# Tuning a nanobody against the strands of a Wzt C-terminal domain

A surface built from β-strands poses an awkward chemical problem. Its backbone groups need hydrogen-bond partners, its nonpolar side chains favor burial, and its polar ones give up water only at a cost. A binder must reconcile these demands within a small area. Here the surface belonged to a Wzt C-terminal domain-containing protein from a Chloroflexota bacterium, and the binder was a 120-residue nanobody. All structures were modeled, so every effect on binding is a prediction rather than a measurement.

Target sequence, possibly one domain of the protein: MRTNFAFLCDAAAQGAEGKISALGIGISQLHAQQVPVQRPQMVLVAQIGFDADEAGTKQLSVRLIDADGGNVIQPVDGQIVFNAPDGALSPVAQVMLEFALVTFPQFGVYSVDLSIDEQSIASLPLEVLPLQPSLA

Starting nanobody: EVQLVESGGGLVQAGGSLRLSCAASGFPAERAKTTWYRQAPGKEREWVAAILPGNILFYADSVKGRFTISRDNSKNTVYLQMNSLKPEDTAVYYCNVEFIDEPFDYYEYWGQGTQVTVSS

The predicted pose of the binder on its target:
């Protein structure tokens, strides 16, 4: 299996025909006056291409980790079913996972890590920075 | 109009099996998050299992290995297969649907519930 794309966004919705609509793609920095700071919503979106012989139920893991490798949220552990329709040449599986009310205890670097059957699918960096006006 | 109809509850002996159904109308179930909750008399409602778009599945620790959630898109229905039932599984089971329609309108629906009773 291979990652076709992965990103964090402000909002996402599952559309028809396997389409995902996403707003605010490209979250990589969060600016706050102080910590701890709570983000109301953030969505992880990924599309994974796979071969038909890789179809089946797989273990899904999402972690949000700080610079020291500590978990920021309770680890997300679930399953994902890879379906390959008959005759599909390029089957895909998709992830759309919402994280609501995430609390960041400190300024610094974080990562959203998605794994499927212990294979790293995405490692998405995120920085929490002080909200400071430019002194230009 | 949106409706959720739970069915498949009943009385079963410990160790038995039941299959609950949450039949949806008015929205496509494959685009929604469907969650089963249960509430026993005198207890708070507890989360049981969920199926998300993209066939992502989650289970509460108390039901892992015994319960299986699934969706049949042709029938617009989500199922909860409950095996190896225990008296502590006795509760009213509810399906909950969270659906985000375009452009990003959020909807939440609850079924009326179906009673599951497991005798010792």
């Amino acid at each position: 299996m291979r990652t076709n794309f992965a990103f964090l966004c402000d909002a996402a919705a599952q559309g028809a025909e396997g389409k995902i609509s996403a707003l605010g793609i490209g979250i990589s920095q969060l600016h706050a006056q102080q910590v701890p700071v709570q983000r109301p919503q953030m969505v992880l979106v990924a599309q994974i291409g796979f071969d038909a012989d890789e179809a089946g139920t797989k273990q899904l893991s999402v972690r949000l980790i700080d610079a020291d490798g500590g978990n920021v949220i309770q680890p997300v552990d679930g399953q994902i079913v890879f379906n390959a329709p008959d005759g599909a040449l390029s089957p895909v599986a998709q992830v759309m996972l919402e994280f609501a009310l995430v609390t960041f205890p400190q300024f610094g670097v974080y990562s959203v890590d998605l794994s499927i059957d212990e294979q790293s699918i995405a490692s998405l960096p995120l920085e929490v920075l002080p909200l400071q006006p430019s002194l230009a | 109009e949106v409706q959720l109809v739970e069915s498949g509850g009943g009385l079963v002996q410990a160790g038995g099996s039941l299959r609950l159904s949450c039949a949806a109308s008015g929205f496509p179930a494959e685009r929604a998050k469907t969650t089963w909750y249960r509430q026993a008399p005198g207890k708070e409602r507890e989360w049981v299992a969920a199926i998300l778009p993209g066939n992502i599945l989650f289970y509460a620790d108390s039901v892992k290995g015994r319960f299986t959630i699934s969706r049949d898109n042709s029938k617009n229905t989500v199922y909860l297969q409950m095996n190896s039932l225990k008296p502590e599984d006795t509760a009213v089971y509810y399906c909950n649907v969270e659906f985000i329609d375009e452009p990003f309108d959020y909807y939440e629906y609850w079924g009326q519930g179906t009673q599951v009773t497991v005798s010792s």

Residues are numbered sequentially along each chain, without an antibody numbering scheme.

At the start, the binder's CDR2 loop ran alongside a target strand, with N55 and L57 making backbone hydrogen bonds to the target's V81 and Q79. Binder residues I56 and F58 lay against nearby, largely nonpolar surface. In CDR3, F104 covered the target's A11 to A13 and S21 to L23, while R31 in CDR1 reached the target's Q14. Each candidate applied one or two swaps to the best design so far and was compared with it.

## 1. G54K + F104M

With G54K + F104M, the binder was expected to bind much less tightly. Binder G54, in CDR2, had grazed the target's I80, V81 and Q94, and F104 had spread its ring over the alanine-rich patch. The candidate had no reliable bound model, so its contacts could not be read. A charged lysine may have been hard to accommodate, or flexible methionine may have been a poor substitute for a flat ring. Both swaps were dropped.

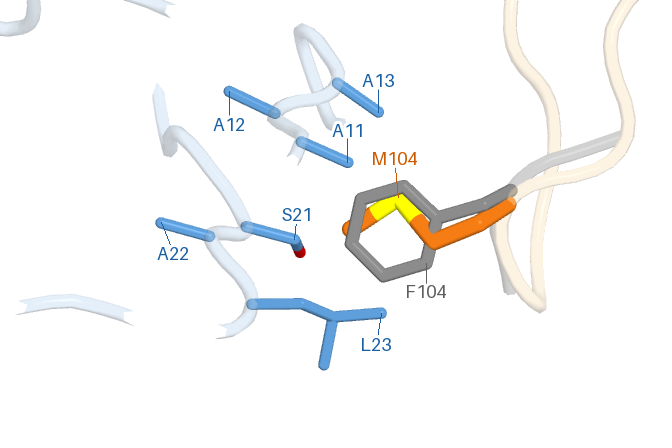
F104M is shown beside target residues A11 to A13 and S21 to L23, with the old side chain gray, the new one orange and the target's residues blue. Each close-up shows one of several predicted models, with close polar atoms joined by dashes; the text counts only contacts that most of the models share.

## 2. A29V + R31I

A29V + R31I was expected to improve binding. Binder position 29, in CDR1, made no lasting target contact as either alanine or valine. I31 rested on the target's Q14 and G15 as arginine had, but lost the hydrogen bond to the Q14 backbone. Elsewhere, binder E30 gained a hydrogen bond to the target's E17 backbone, binder L57 settled against target V81, and binder E102 lost its bond to target S21.

The smaller, less flexible isoleucine may have let the loop sit better, though neither swap could be credited alone. Both were carried forward.

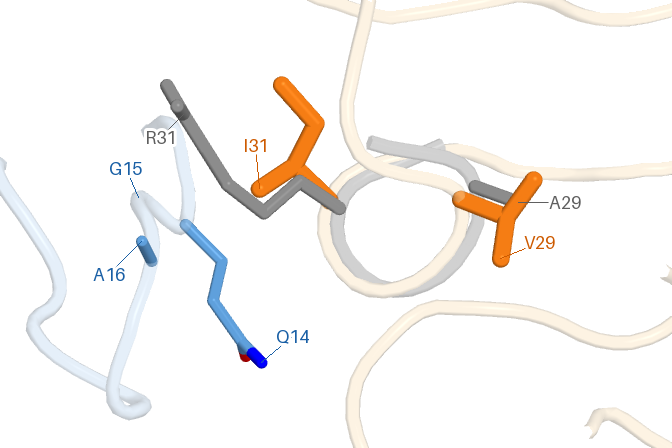
A29V + R31I is shown with target residues Q14, G15 and A16.

## 3. L57W

The swap was L57W, and the predicted hold on the target was far looser. Binder L57 had paired its backbone with the target's Q79 while its side chain lay against Q79 and V81. With tryptophan, no convincing complex emerged. Tryptophan has the same backbone groups, so its bulky rings probably interfered with the close approach that strand pairing requires. Leucine stayed.

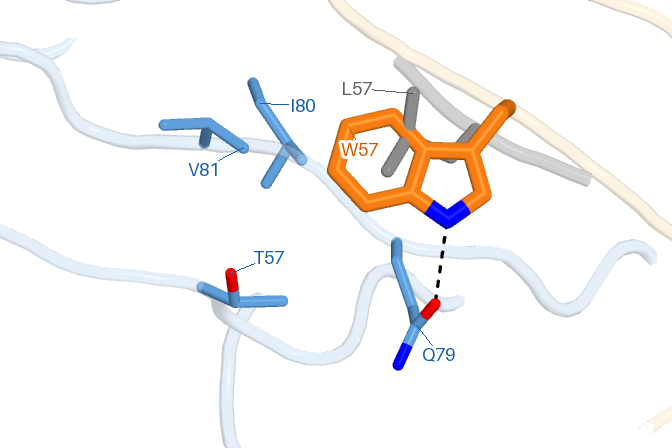
L57W on the binder is shown with the target's T57, Q79, I80 and V81.

## 4. F58E + Y59G

With F58E + Y59G, the binder was expected to bind much more weakly. In CDR2, F58 had covered the target's V76, D77, G78 and L97, whereas Y59 had only brushed target Q79. The modeling could not place this candidate with confidence. Glutamate would bring a negative charge to a mostly nonpolar patch beside an aspartate, and glycine could loosen the binder's own strand. Either might explain the loss, and neither was kept.

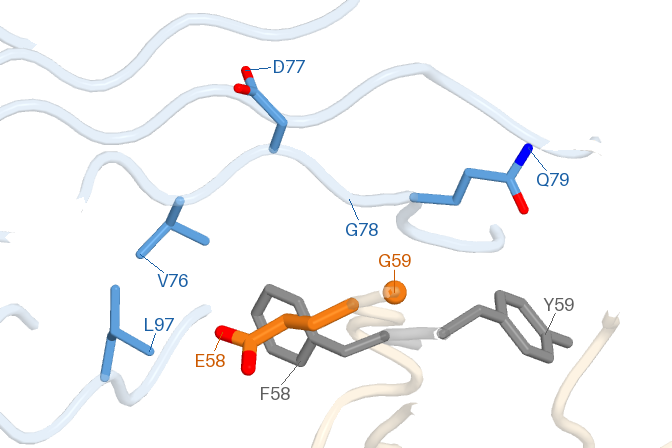
F58E + Y59G is shown with target residues V76 to Q79 and L97.

## 5. I56F + F58L

I56F + F58L was expected to weaken binding sharply. Binder I56 had nestled among the target's L60, I80, V95 and L97, next to the patch under F58. The swaps effectively moved an aromatic ring from position 58 to 56, and left no dependable binding pose. Both positions remained hydrophobic, which suggested that shape mattered as well as greasiness at one or both. The pair was discarded.

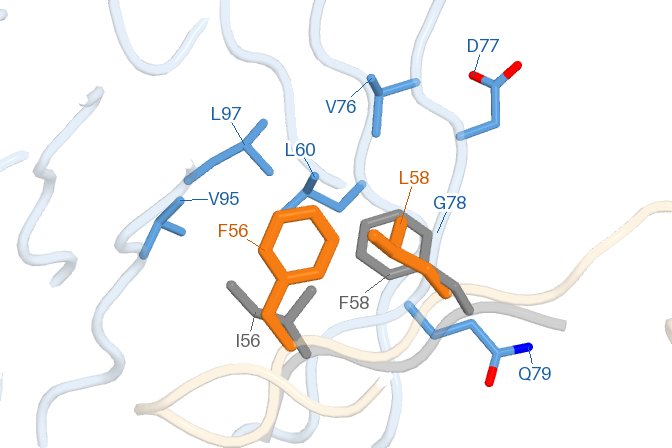
I56F + F58L is shown with target residues L60, V76 to Q79, V95 and L97.

## 6. I31Y

For I31Y, the predicted hold on the target was neither tighter nor looser. Tyrosine kept isoleucine's contacts with the target's Q14 and G15 and extended to A16, hydrogen-bonding to its backbone. Binder E102 regained its bond to target S21, but binder E30 lost its bond to target E17. These gains and losses may have offset each other, and an exposed hydrogen bond often adds little because it replaces one with water. I31 was retained.

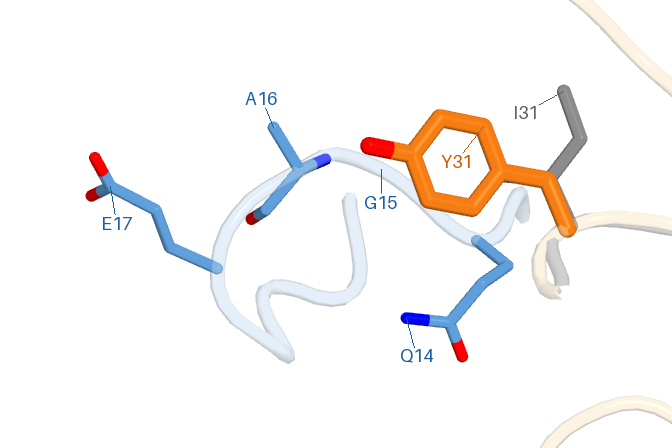
I31Y is shown with target residues Q14 to E17.

## 7. G54F

With G54F, the binder was expected to bind more tightly. Glycine, lacking a side chain, had made only glancing contact with the target. Phenylalanine lay against the target's Q14, G18, I20, Q94 and M96. The ring apparently filled an unused space, covering the nonpolar I20 and M96 and the carbon stems of the glutamines.

The binder gave up the E30 hydrogen bond to target E17, the I31 contact with target G15 and the P53 contact with target Q14. The new packing seemed to outweigh those losses, and F54 joined the best design so far.

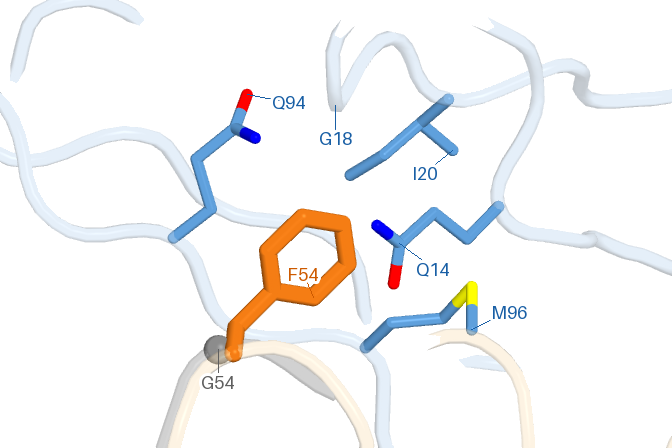
G54F is shown with target residues Q14, G18, I20, Q94 and M96.

## 8. L52I + I56V

L52I + I56V was expected to weaken binding. Binder position 52, in CDR2, stayed at the fringe, skimming the target's L97 as leucine and M96 and L97 as isoleucine. V56 still touched the target's L60 and I80 but no longer reached V95 and L97. Valine is one carbon shorter than isoleucine, so an underfilled hydrophobic pocket was the likelier cause, although L52I may have contributed. Neither swap was adopted.

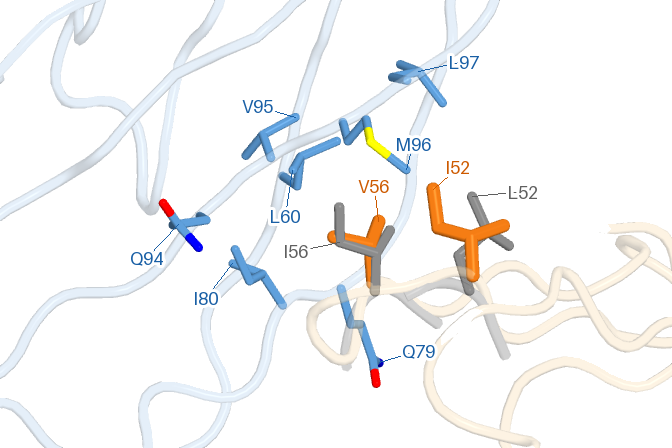
L52I + I56V is shown with target residues L60, Q79, I80 and Q94 to L97.

## 9. L57V

The swap was L57V, and the modeled hold on the target was looser. Valine preserved the backbone hydrogen bond to the target's Q79 and even added side-chain contact with it, so the contacts did not explain the decline. With both a larger and a smaller replacement faring worse, leucine appeared to have a suitable size and shape for this position, and it stayed.

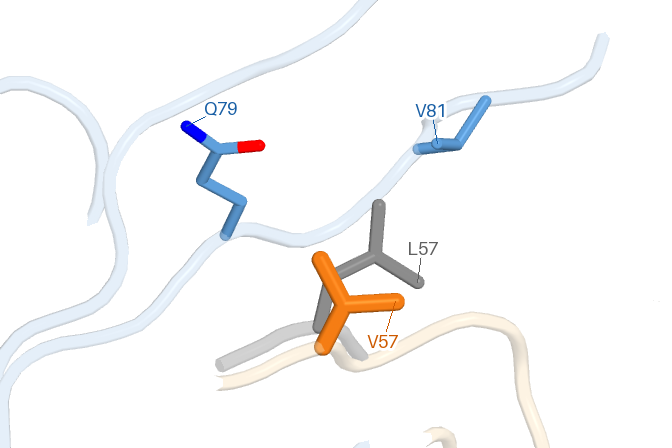
L57V is shown with target residues Q79 and V81.

## 10. F58Y + F104W

With F58Y + F104W, the binder was expected to bind less tightly. Y58 still covered the target's V76, D77 and G78 but lost L97. W104 kept the phenylalanine's contacts and added target A22. The tyrosine hydroxyl may have shifted the ring away from the leucine, or tryptophan may have fitted awkwardly despite its wider reach. Even staying aromatic at both positions did not suffice, and the two phenylalanines remained.

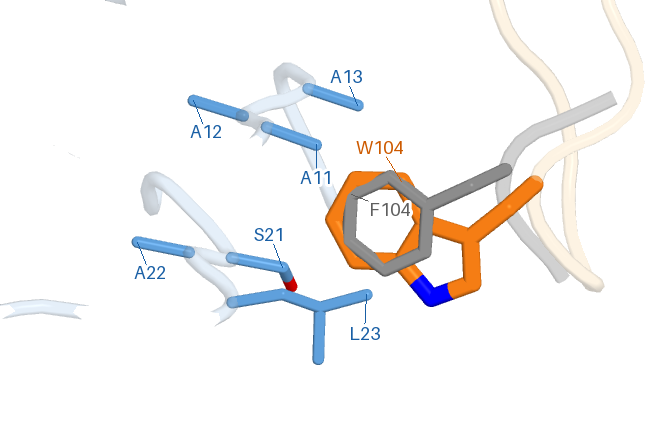
F104W is shown with target residues A11 to A13 and S21 to L23.

## 11. I56Q + F104I

I56Q + F104I was expected to weaken binding severely, and the binder shifted on the target. Q56 hydrogen-bonded to the target's M96 backbone, but of isoleucine's nonpolar partners it kept only I80. I104 lost the ring's broad footprint and merely grazed target L23. Two hydrophobic contact areas had shrunk at once, and the new hydrogen bond apparently could not compensate. Both swaps were set aside.

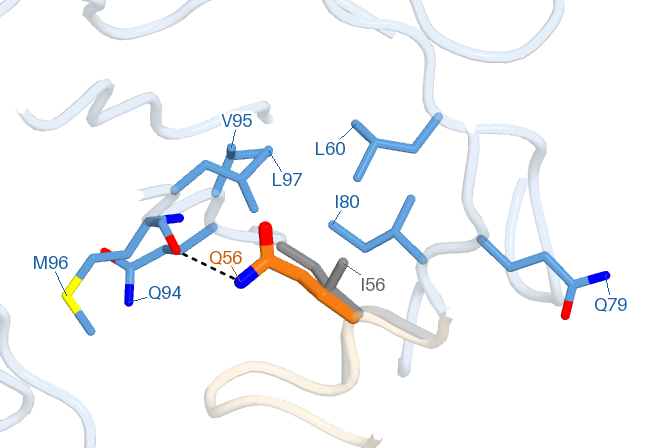
I56Q is shown with target residues L60, Q79, I80 and Q94 to L97.

## 12. F54Q + F58N

The swaps were F54Q + F58N, and the predicted hold on the target was much looser. F54 had lain against the target's I20 and M96, and F58 against its V76 and L97. With polar amides replacing both rings, the candidate yielded no trustworthy bound structure. Amides are costly to strip of water and offer little nonpolar surface in return, which plausibly explained the result without showing which swap mattered more. Neither was kept.

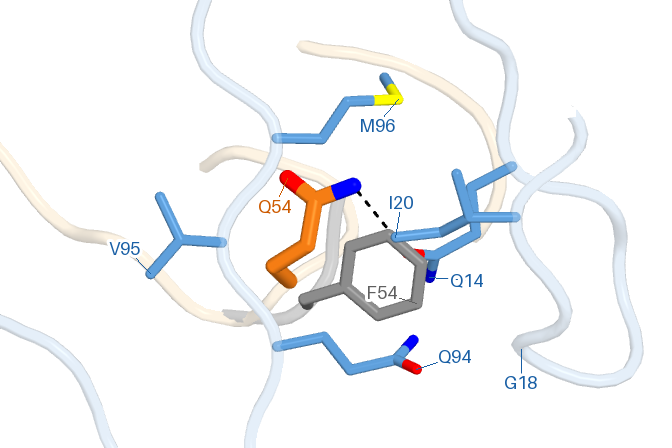
F54Q is shown with target residues Q14, G18, I20 and Q94 to M96.

## 13. F58H + E102T

With F58H + E102T, the binder was expected to bind far less tightly, and its position on the target became uncertain. Binder E102, in CDR3, had by now been only lightly touching target S21, whereas F58 had been firmly seated on the patch around target V76 and L97. Suspicion therefore fell mainly on histidine, whose ring is smaller and more polar, though the pairing left that unproven. Both swaps were dropped.

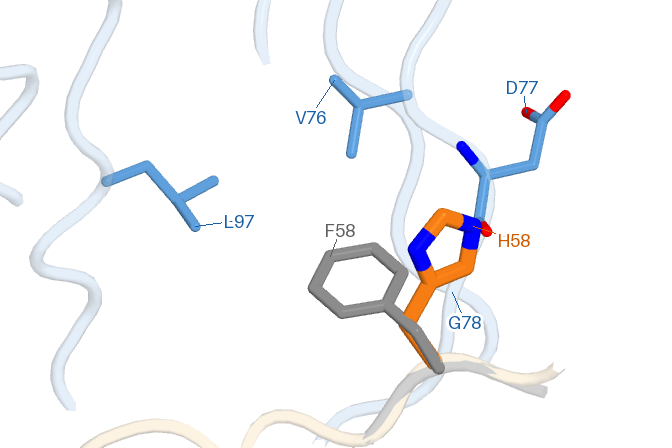
F58H is shown with target residues V76, D77, G78 and L97.

## 14. F54A

F54A was expected to weaken binding greatly. Alanine touched only the target's Q94, giving up Q14, G18, I20 and M96. Binder I31 regained target G15, and binder P53 traded target M96 for Q14, much as they had sat before the ring arrived. This single swap supported the idea that the earlier gain came from the ring filling space, since merely replacing glycine was not enough. F54 stayed.

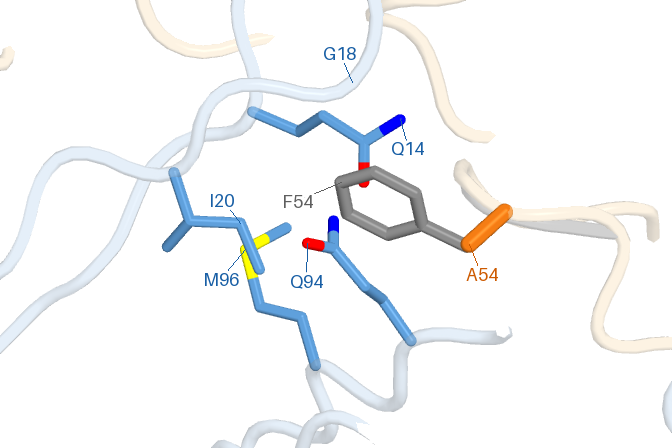
F54A is shown with target residues Q14, G18, I20, Q94 and M96.

## 15. N55G

For N55G, the computed hold on the target was looser. Glycine maintained the backbone hydrogen bond to the target's V81 but lost asparagine's packing against that residue. The missing contact, perhaps together with a floppier CDR2 loop, could account for the decline. Asparagine was retained.

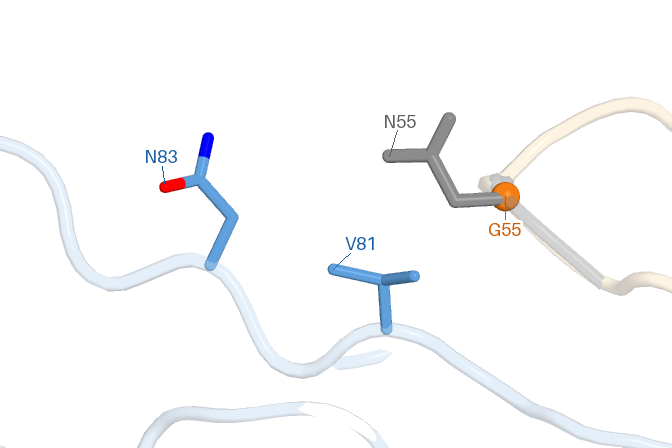
N55G is shown with target residues V81 and N83.

## 16. P53V + N55D

With P53V + N55D, the binder was expected to bind less tightly. In CDR2, V53 rested on the target's M96 just as proline had. D55 kept both the backbone bond and the packing with target V81, and added a hydrogen bond to target N83. The contacts alone thus offered no explanation. Losing proline's rigidity or partly burying a charge might have been responsible, and neither swap went forward.

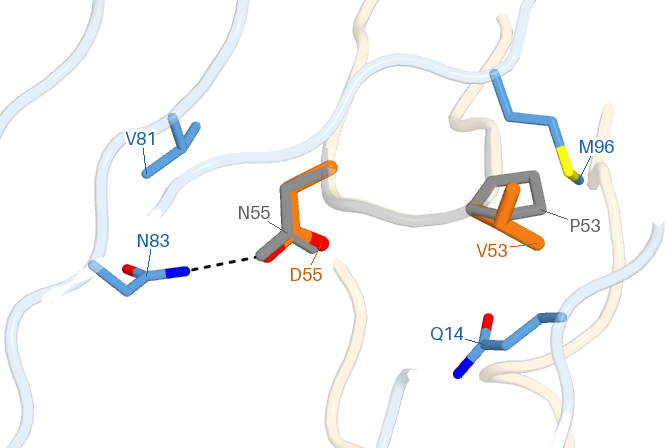
P53V + N55D is shown with target residues Q14, V81, N83 and M96.

## 17. I100T + P103D

I100T + P103D was expected to improve binding. In CDR3, T100 lay against the target's A13 as isoleucine had, and position 103 made no persistent target contact before or after. Binder E102 gained contact with target G15, while binder F104 lost target A13. These small changes did not clearly explain the gain. The more polar residues may have suited a partly exposed loop, or removing proline may have let it settle differently. Both swaps were kept.

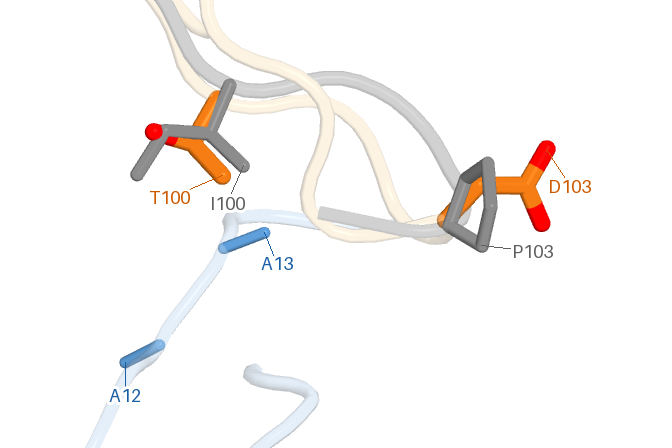
I100T + P103D is shown with target residues A12 and A13.

## What the predictions favor at this site

The best design overall carried A29V + R31I + G54F + I100T + P103D. It was predicted to bind far more tightly than the starting nanobody, with a confidently modeled interface.

Final nanobody: EVQLVESGGGLVQAGGSLRLSCAASGFPVEIAKTTWYRQAPGKEREWVAAILPFNILFYADSVKGRFTISRDNSKNTVYLQMNSLKPEDTAVYYCNVEFTDEDFDYYEYWGQGTQVTVSS

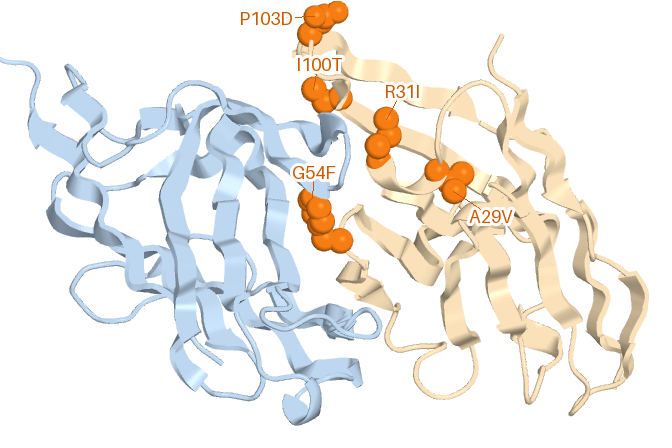
The whole final complex is shown with the target pale blue, the binder pale orange and the side chains that differ from the start as orange spheres.

The predictions favored a CDR2 loop that paired its backbone with the target's Q79 and V81 and covered the surrounding nonpolar surface. Single swaps gave the clearest evidence, supporting phenylalanine at binder position 54 against target I20 and M96, asparagine over glycine at 55, and leucine over tryptophan or valine at 57.

The models also favored isoleucine at binder position 56 among target L60, I80, V95 and L97, phenylalanine at 58 over target V76 and L97, and phenylalanine at 104 on the target's alanine-rich patch. Every candidate that altered these fared worse, though always with two swaps at once.

The margins were more forgiving. Binder position 31 accepted isoleucine or tyrosine, and 100 and 103 took polar residues together. The changes to avoid, on these predictions, were polar or charged groups on the hydrophobic patches, side chains too small to fill them, and extra bulk beside the paired strand. Added hydrogen bonds were no guarantee of tighter predicted binding, whereas well-fitted nonpolar packing gave the clearest gain.